Tuning an antibody Fv against a DUF4258 domain protein

The starting design is an antibody Fv whose heavy and light chains both contact the target, a DUF4258 domain-containing protein from unclassified Candidatus Saccharibacteria. All structures and binding effects described here come from evaluating computer models of the interface, and none is measured.

Target: MKIVFSDHAAAQLKNRPRIKREMVLAAINAPDAATASYRNRTLYRKQFDGETLEVVTTTEDDKIIVVTEYFLEQT

Starting design: VH: EVQLVQSGAEVKKPGESLRISCKGSGYTSPAYILEWVRQMPGKGLEWMGDIDNDNGEINYSPSFQGHVTISADKSISTAYLQWSSLKASDTAMYYCARFPIPASTNKYYWGQGTLVTVSS VL: DIVMTQTPLSLPVTPGEPASISCKSSQSLLNKEVNVSGLTWYLQKPGQSPQLLIYWASNRYSGVPDRFSGSGSGTDFTLKISRVEAEDVGVYYCQNQLSDYGTFGQGTKLEIK

Co-folded model of the target and the binder:
């Protein structure tokens, strides 16, 4: 399944240099956890160096569209 | 603690404009959906629309499309609901609600409500 | 848009007895990627803001007594109260929170008879 970044998600990568495109792809392809969210979105989580990356996606046709990505606050 | 605090009650006349607000405080999730809900006196809850706080995308209920404007100012964690010309039928309680992403954290919040009264 | 239909609209119950409320959506609320349904239940007690009871069809919100349970998937959902207590009176709403339209059901008024 093809993974595409929305304009918003692509812009966020530029503004969030700790998040690499490869990390987003790894979170979607090999997540530690996945769950549903509002507006028919899916959330993928993966740990990197003790921090959890959350990637928000939606599905259109046969594509996964990255809506946004960010690190969660540690507990 | 996260709270949603809405602006105070309003008494207006038909034809006047109005903007009410919903401000979040405490922990702020990087991405959430904020909804506006109307409750007319003695009636049920009506979904008016929502806004994605991160990318600004807005959805309106067909019943409210063109009658209200939903907006937000991300810099102050505040969402708005606005009428350009109020009608007597706009008399209602208006709630904002926020559901954090991911929903599995099960922390959600409703504002206290803003009573809008539109009468001559 | 999605229509959410609740039954019954009025539910008089004797204290200590069970109660059941049905909610049906005109379209599936299933997120097929993770196999969960975006159906939420609320209780609005008299004079209060709505409070969350159940999220994702079957998960109890923090602090909600275990006498409340939700079930169902796709288009058909049920909220059950195993033993109704006086504090349970109010109006119960289901809401679709998965799609672009967050429509509420009409509400079910639960009363003590």
């Amino acid at each position: 399944m093809k993974i595409v970044f929305s304009d918003h998600a692509a812009a966020q990568l530029k503004n969030r240099p700790r998040i690499k495109r490869e990390m987003v792809l790894a979170a979607i392809n090999a997540p530690d956890a996945a769950t549903a969210s509002y507006r028919n979105r899916t959330l993928y989580r993966k740990q990197f160096d003790g921090e959890t990356l959350e990637v928000v996606t939606t599905t259109e046709d046969d594509k996964i569209i990255v809506v946004t990505e960010y690190f969660l606050e540690q507990t | 603690e996260v709270q949603l605090v809405q602006s105070g009650a309003e008494v207006k006349k038909p034809g006047e404009s109005l903007r009410i607000s919903c401000k979040g405080s405490g922990y702020t999730s990087p991405a959430y959906i904020l909804e506006w809900v109307r409750q007319m006196p003695g009636k049920g809850l009506e979904w008016m629309g929502d806004i994605d706080n991160d990318n600004g995308e807005i959805n309106y209920s067909p019943s409210f499309q063109g009658h209200v404007t939903i907006s937000a100012d991300k810099s102050i964690s505040t969402a708005y609901l606005q009428w350009s010309s109020l009608k007597a039928s706009d008399t209602a309680m208006y709630y904002c609600a926020r559901f954090p992403i991911p929903a599995s954290t099960n922390k959600y919040y409703w504002g206290q409500g803003t009573l809008v009264t539109v009468s001559s | 848009d999605i229509v959410m239909t609740q039954t019954p609209l009025s539910l008089p119950v004797t204290p200590g007895e069970p109660a059941s409320i049905s909610c049906k959506s005109s379209q599936s609320l299933l997120n097929k990627e993770v196999n969960v349904s975006g159906l939420t239940w609320y209780l609005q007690k008299p004079g209060q803001s709505p409070q969350l009871l159940i999220y994702w069809a079957s998960n109890r919100y923090s602090g909600v007594p275990d006498r409340f349970s939700g079930s169902g998937s796709g288009t058909d959902f049920t909220l059950k109260i195993s033993r109704v207590e006086a504090e349970d009176v109010g109006v119960y709403y289901c809401q679709n929170q998965l799609s672009d339209y967050g429509t509420f059901g009409q509400g079910t008024k639960l009363e003590i008879k």

Binder residues carry the prefix H: or L: and are numbered sequentially along each chain; unprefixed residues belong to the target. The Fv sits over two target strands joined by a loop at R39 and N40. Acidic residues of CDR-H2 pair with R39 and R41 and reach the helical residue H8, while CDR-H1 rests on Y70. Both chains pack against Y38, and CDR-L1 lies along the strand from A34 to A36. Each step alters the template, the best design so far, and is judged against it.

1. L:V36→M lengthens a CDR-L1 side chain that rests on A36. The swap is predicted to be neutral, and the template is unchanged. Methionine keeps A36 and also reaches T35, so there seems to be room here but little reward for filling it.

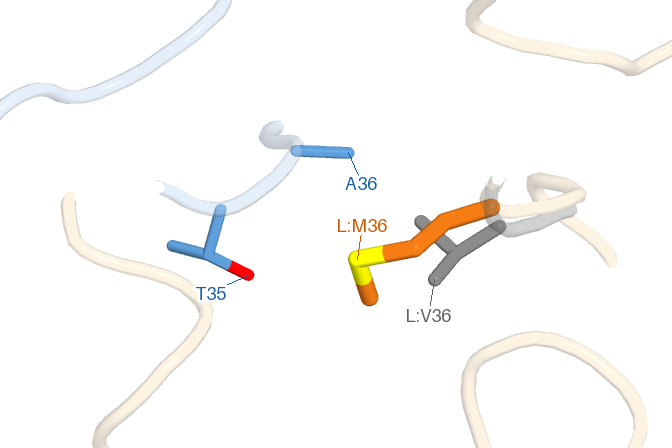
L:V36→M beside T35 and A36, with the old side chain gray, the new one orange and target residues blue. Here and below, any dashes link polar atoms that lie close in one sampled model; a bond that most other predictions lack is treated as absent in the text.

2. Next comes H:D50→Y + H:D54→Y + H:T105→L + L:N31→E. H:D50 forms a salt bridge with R39, H:D54 hydrogen-bonds to H8 and T68, and H:T105 has no stable contact. L:N31 packs against A36 and hydrogen-bonds to T42 and the R41 backbone. The set is predicted to be strongly deleterious and is dropped. The variant has no reliable pose to inspect. Replacing several small polar anchors at once is a plausible cause, though no single swap can be blamed.

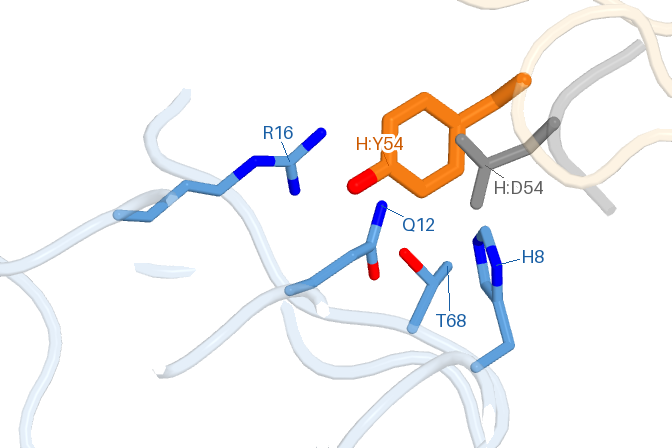
H:D54→Y near H8, Q12, R16 and T68, with the variant laid onto the template's pose.

3. In H:I33→V + H:T105→A + L:L98→I + L:S99→G, the first residue packs against Y38 and R39, and the second has no lasting partner. L:L98 lies against N40 and bonds backbone to backbone with R39 and N40, which L:S99 only grazes. The predicted effect is neutral, so the template stands. H:V33 keeps Y38, L:I98 keeps N40, and both lose R39, while H:D54 gains packing on T68. These modest changes appear to be tolerated together.

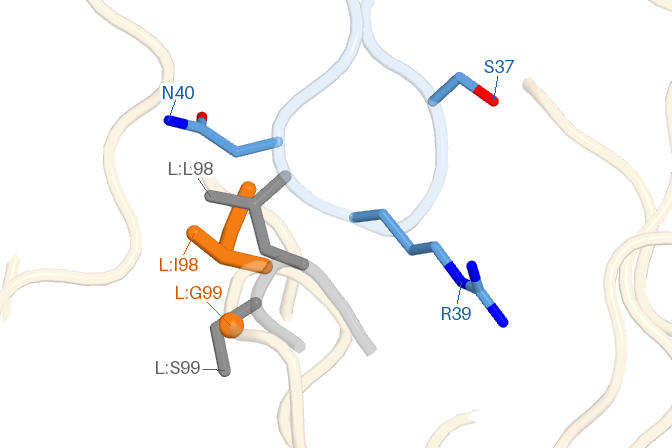
L:L98→I and L:S99→G with S37, R39 and N40.

4. H:F99→L replaces a CDR-H3 ring that packs against Y38. This swap is predicted to be beneficial and enters the template. Leucine still packs there, and the backbones of H:L99 and H:P100 now hydrogen-bond to Y38, although H:E57 loses its salt bridge with R39. The smaller side chain probably lets the loop's main chain approach the tyrosine.

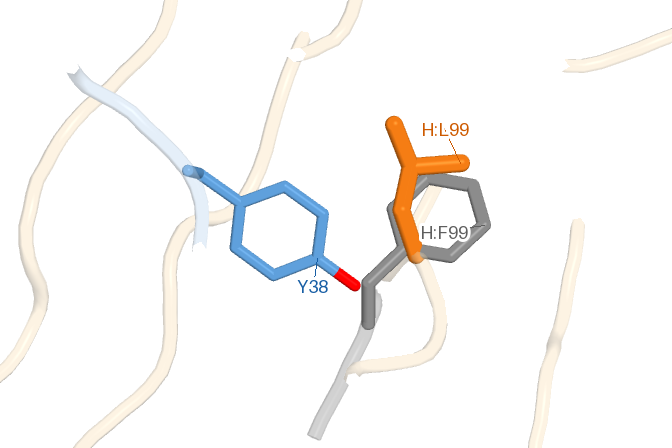
H:F99→L next to Y38.

5. L:E33→K reverses the charge of a CDR-L1 residue lying against T42. It is predicted to be neutral and is not kept. The lysine merely brushes M1, T42, Y44, T59 and I64, and elsewhere H:S29 gains a hydrogen bond to Y70. Neither glutamate nor lysine forms a salt bridge, which may explain the indifference to charge.

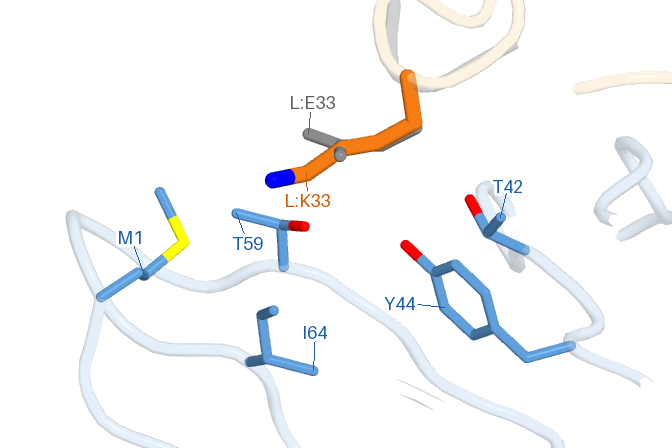
L:E33→K among M1, T42, Y44, T59 and I64.

6. H:D54→N + H:P100→G + L:V34→T + L:L98→I alters the partner of H8 and T68, a proline whose backbone bonds to Y38, a valine lying on A34 through A36, and the backbone partner of R39 and N40. Predicted to be strongly deleterious, the variant is discarded. No dependable pose emerges. L:I98 was tolerated in step 3, so suspicion falls more on the lost charge, the more flexible CDR-H3 or the polar group placed on a packing surface.

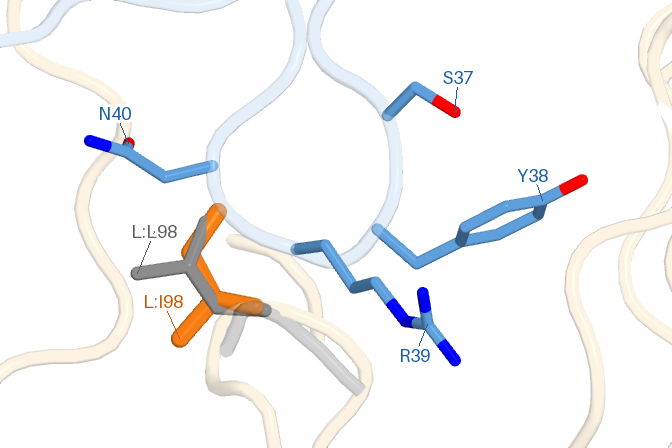
L:L98→I with S37, Y38, R39 and N40.

7. This step makes H:P30→I + H:L99→F + H:P100→L + H:S104→D. H:P30 rests on Y70, H:L99 and H:P100 bond to Y38 through their backbones, and H:S104 skims R45. The combination is predicted to be deleterious, and the template stays. Both backbone bonds to Y38 vanish, H:I30 scarcely reaches Y70, and H:D104 finds no partner, though the H:E57 salt bridge with R39 returns. Undoing step 4 likely contributes, and removing the prolines may loosen both loops.

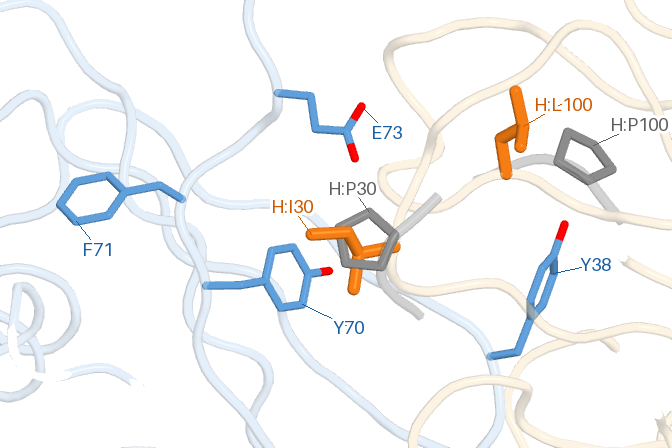
H:P30→I and H:P100→L with Y38, Y70, F71 and E73.

8. H:I33→V + H:I51→P + H:S104→T + L:N31→M changes a residue packed against Y38 and R39, light contacts with R39 and R45, and the asparagine bonded to R41 and T42. The result is predicted to be strongly deleterious and is set aside. The pose shifts: H:D54 leaves H8 for R41 and V67, H:E35 pairs with R39, and H:V33 loses Y38. L:M31 retains A36 but neither hydrogen bond. That loss could unseat the Fv, as could a proline distorting CDR-H2.

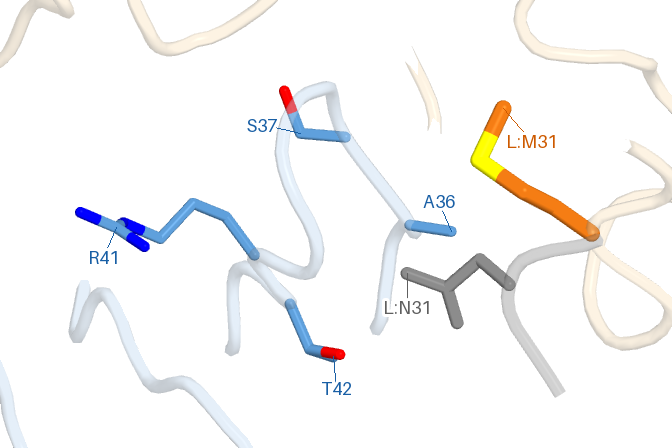
L:N31→M beside A36, S37, R41 and T42.

9. H:A31→L enlarges a CDR-H1 residue that touches Y70. The prediction is neutral, leaving the template as it is. Leucine packs against the same ring, and its extra bulk apparently adds little in this setting.

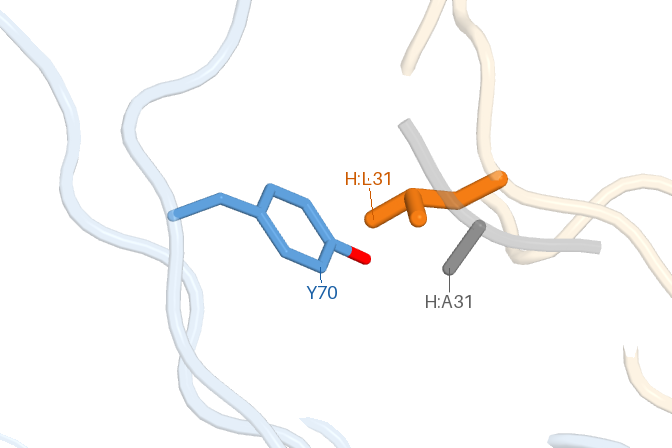
H:A31→L next to Y70.

10. H:D50→S + H:E57→D + H:S104→H + L:W56→D involves the salt-bridge partner of R39, a glutamate with a backbone bond to R39, the serine near R45, and a CDR-L2 tryptophan covering A36 and S37. The swaps are predicted to be deleterious and are not adopted. H:S50 hydrogen-bonds to R39 without pairing its charge, H:D57 hardly meets it, and L:D56 only grazes T35. CDR-H3 also loses its backbone bonds to Y38. A new bond from H:H104 to E54 seems too little to offset the lost salt bridge and aromatic cover.

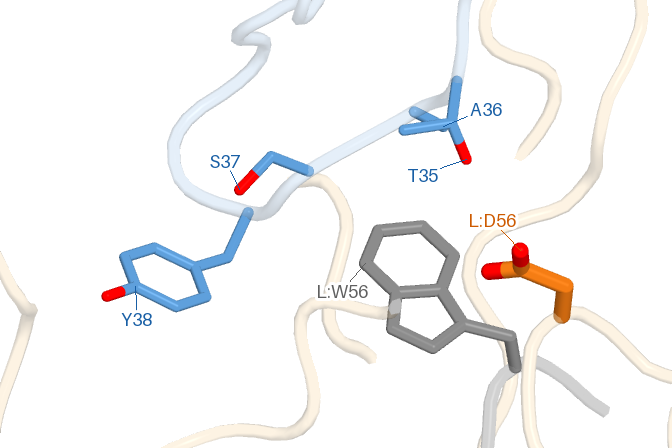
L:W56→D with T35, A36, S37 and Y38.

11. In H:A103→S + H:Y108→I + L:Q97→N + L:D100→N, neither heavy-chain residue starts with a stable contact. L:Q97 packs against Y38, and L:D100 sits at the fringe of R39 and N40. The set is predicted to be beneficial and becomes the template. H:S103 hydrogen-bonds to R45 and E54, H:I108 packs against Y38, and L:N97 adds bonds to R39, while L:N100 stays peripheral. H:E35 pairs with R39 and H:I101 bonds to S37, though H:A31 leaves Y70 and H:I33 leaves Y38. The serine's new polar foothold is an attractive explanation, but the gain belongs to the swaps jointly.

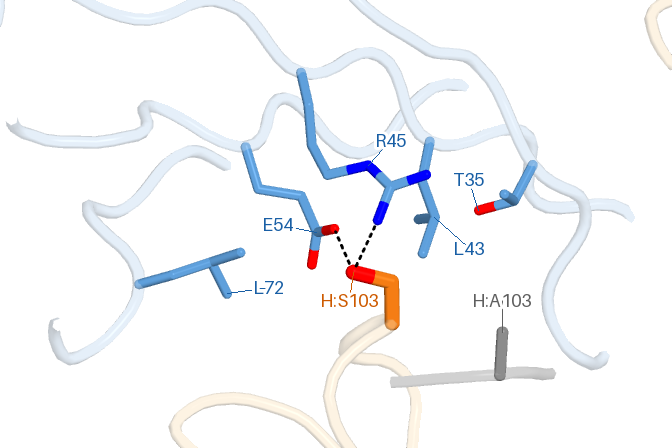
H:A103→S near T35, L43, R45, E54 and L72, with the earlier binder laid onto the new pose.

12. H:S103→T adds a methyl group to the serine bonded to R45 and E54. The swap is predicted to be deleterious, so serine remains. Threonine contacts T35 and S37 instead, and H:A31 returns to Y70. Since the hydroxyl is preserved, the likely problem is that a branched side chain cannot present it to the charged pair.

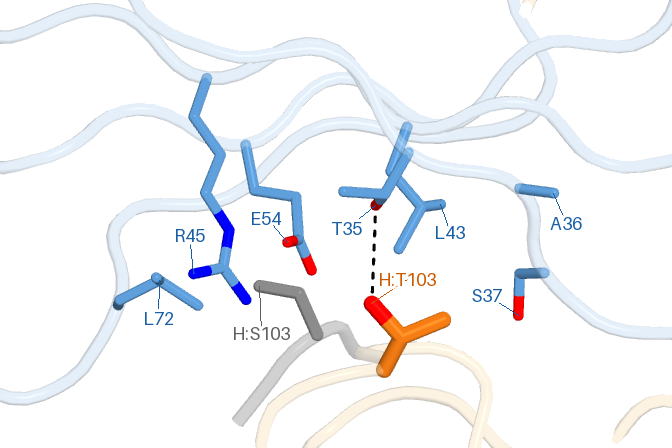
H:S103→T with T35, S37, R45 and E54.

13. H:S104→R + L:G38→L enlarges a serine that now grazes L72 and a CDR-L1 glycine with no steady partner. This pair is predicted to be deleterious and is rejected. The arginine finds no stable contact. L:L38 packs against A36 and S37, but H:I101 loses S37 and V56, and H:E35 loses its salt bridge with R39. The added bulk may crowd CDR-H3 out of position.

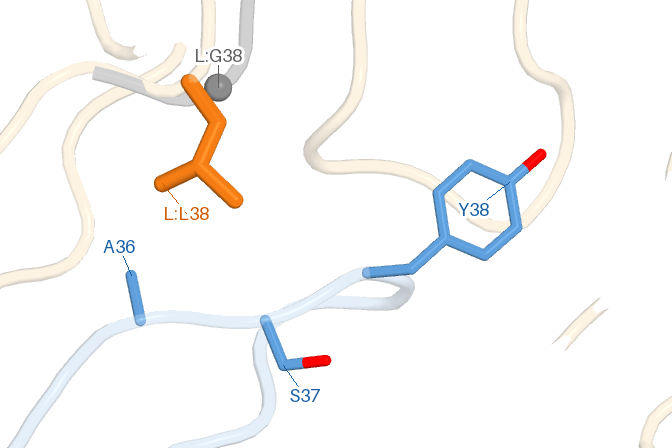
L:G38→L beside A36, S37 and Y38.

14. H:D54→M replaces the aspartate that packs against H8 and hydrogen-bonds to it and to T68. A deleterious effect is predicted, and aspartate is retained. Methionine packs against V67 and T68, but its only hydrogen bond is from its backbone to H8. The site appears to prefer a short carboxylate to hydrophobic contact, consistent with the tyrosine and asparagine variants of steps 2 and 6, although those carried other swaps.

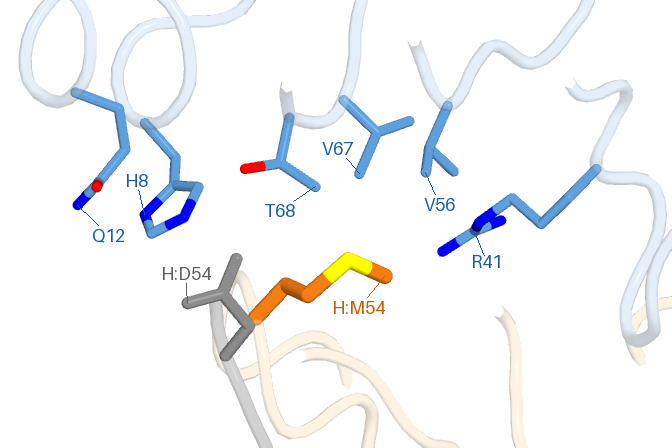
H:D54→M among H8, Q12, R41, V67 and T68.

15. H:A31→L + L:E33→K combines the swaps of steps 9 and 5. In the present template H:A31 has no stable contact, while L:E33 still lies against T42. The pair is predicted to be beneficial, and both are carried forward. H:L31 reaches Y70 as H:P30 leaves it, L:K33 again touches its surroundings only lightly, and H:S103 loses its packing on R45 but keeps its hydrogen bonds. Leucine may now span a gap opened in step 11, but neither swap is tested alone on this template.

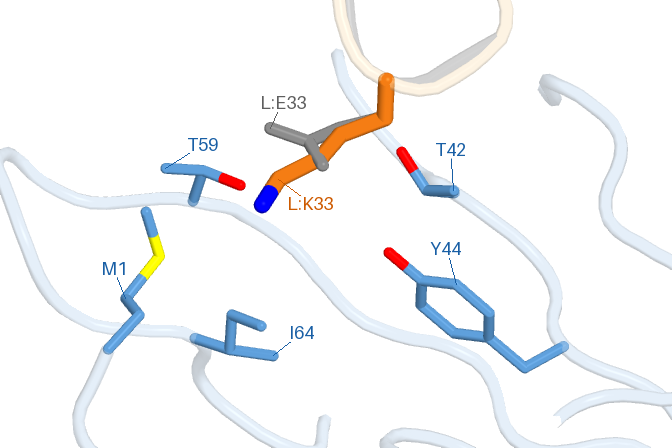
L:E33→K with M1, T42, Y44, T59 and I64.

16. L:Y61→A removes a CDR-L2 ring that has no regular contact with the target. The swap is predicted to be beneficial and joins the template. Alanine makes no contact either, so the contacts do not explain the gain.

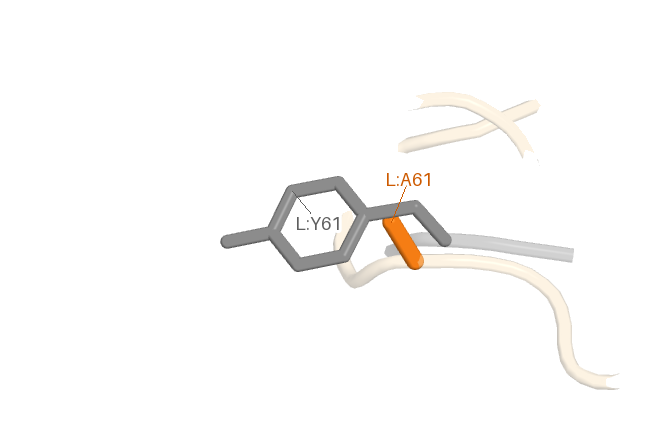
L:Y61→A, with no target residue close enough to be drawn.

17. H:P102→Y + L:N97→I changes a proline resting on Y70 and an asparagine packed against Y38. Together they are predicted to be strongly deleterious, and neither is kept. H:Y102 reaches Y70 and L72, and L:I97 holds Y38 and bonds to the R39 backbone. However, H:I101 loses Y70, H:D54 its bond to T68, and H:E57 its backbone bond to R39, pairing with R41 instead. Losing the proline may reshape CDR-H3, or the branched isoleucine may fit poorly.

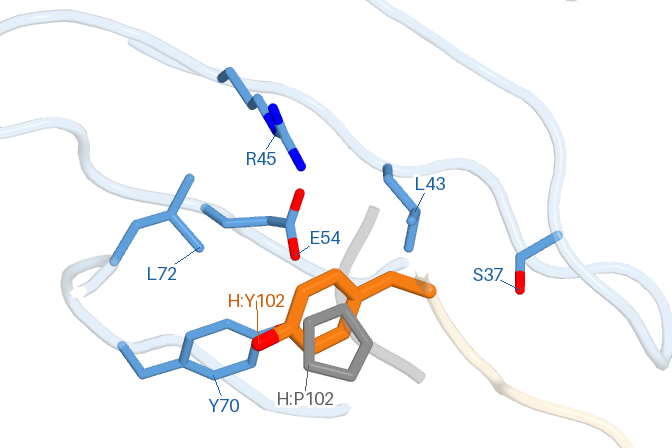
H:P102→Y with S37, L43, R45, E54, Y70 and L72.

18. L:N97→R puts a long, charged side chain in place of the asparagine against Y38. It is predicted to be neutral, so the template is unchanged. Arginine also packs against the ring, while L:L98 loses its backbone bond to R39. The position seems to accept polar side chains of quite different lengths.

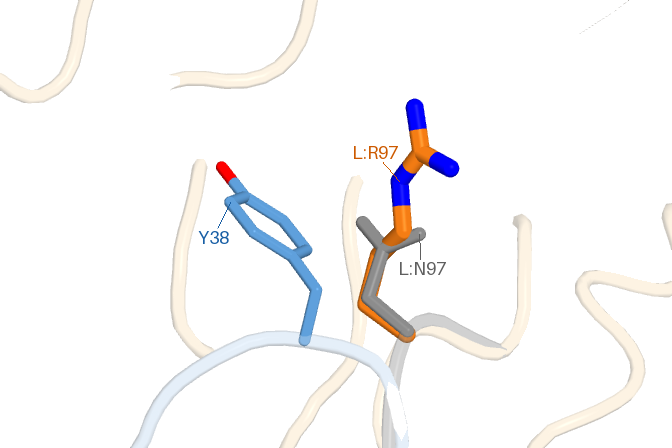
L:N97→R next to Y38.

The best design is the template from step 16, which carries H:A31→L + H:F99→L + H:A103→S + H:Y108→I + L:E33→K + L:Y61→A + L:Q97→N + L:D100→N. Its interface is modelled with confidence, and it is predicted to bind far better than the start.

Final design: VH: EVQLVQSGAEVKKPGESLRISCKGSGYTSPLYILEWVRQMPGKGLEWMGDIDNDNGEINYSPSFQGHVTISADKSISTAYLQWSSLKASDTAMYYCARLPIPSSTNKIYWGQGTLVTVSS VL: DIVMTQTPLSLPVTPGEPASISCKSSQSLLNKKVNVSGLTWYLQKPGQSPQLLIYWASNRASGVPDRFSGSGSGTDFTLKISRVEAEDVGVYYCQNNLSNYGTFGQGTKLEIK

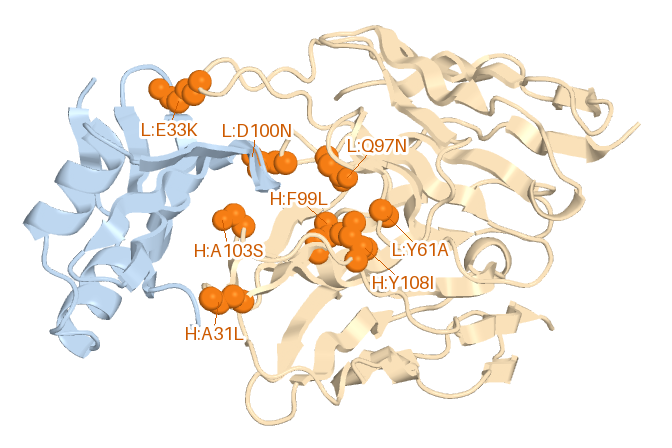
The final complex, with the target pale blue, the binder pale orange and side chains that differ from the start as orange spheres.

For this target, the predictions favor acidic side chains at H:D50 and H:D52 to pair with R39 and R41, and an aspartate at H:D54 for H8 and T68. They favor leucine over phenylalanine at H:99 against Y38, and a small, unbranched serine at H:103 for R45 and E54. Y70 is covered by the nonpolar H:L31, H:I101 and H:P102. On the light chain, L:V34, L:V36 and L:W56 supply hydrophobic cover for the strand around A36, L:N31 hydrogen-bonds to R41 and T42, and the L:L98 backbone holds the loop at R39 and N40.

The clearest things to avoid, each predicted to be deleterious alone, are methionine at H:54 and threonine at H:103. Evidence from combined swaps also argues against removing the CDR-H3 prolines, replacing H:D50, L:N31 or L:W56, and adding bulk at L:G38. Extra packing is unlikely to pay when it displaces well-placed hydrogen bonds and charge pairs.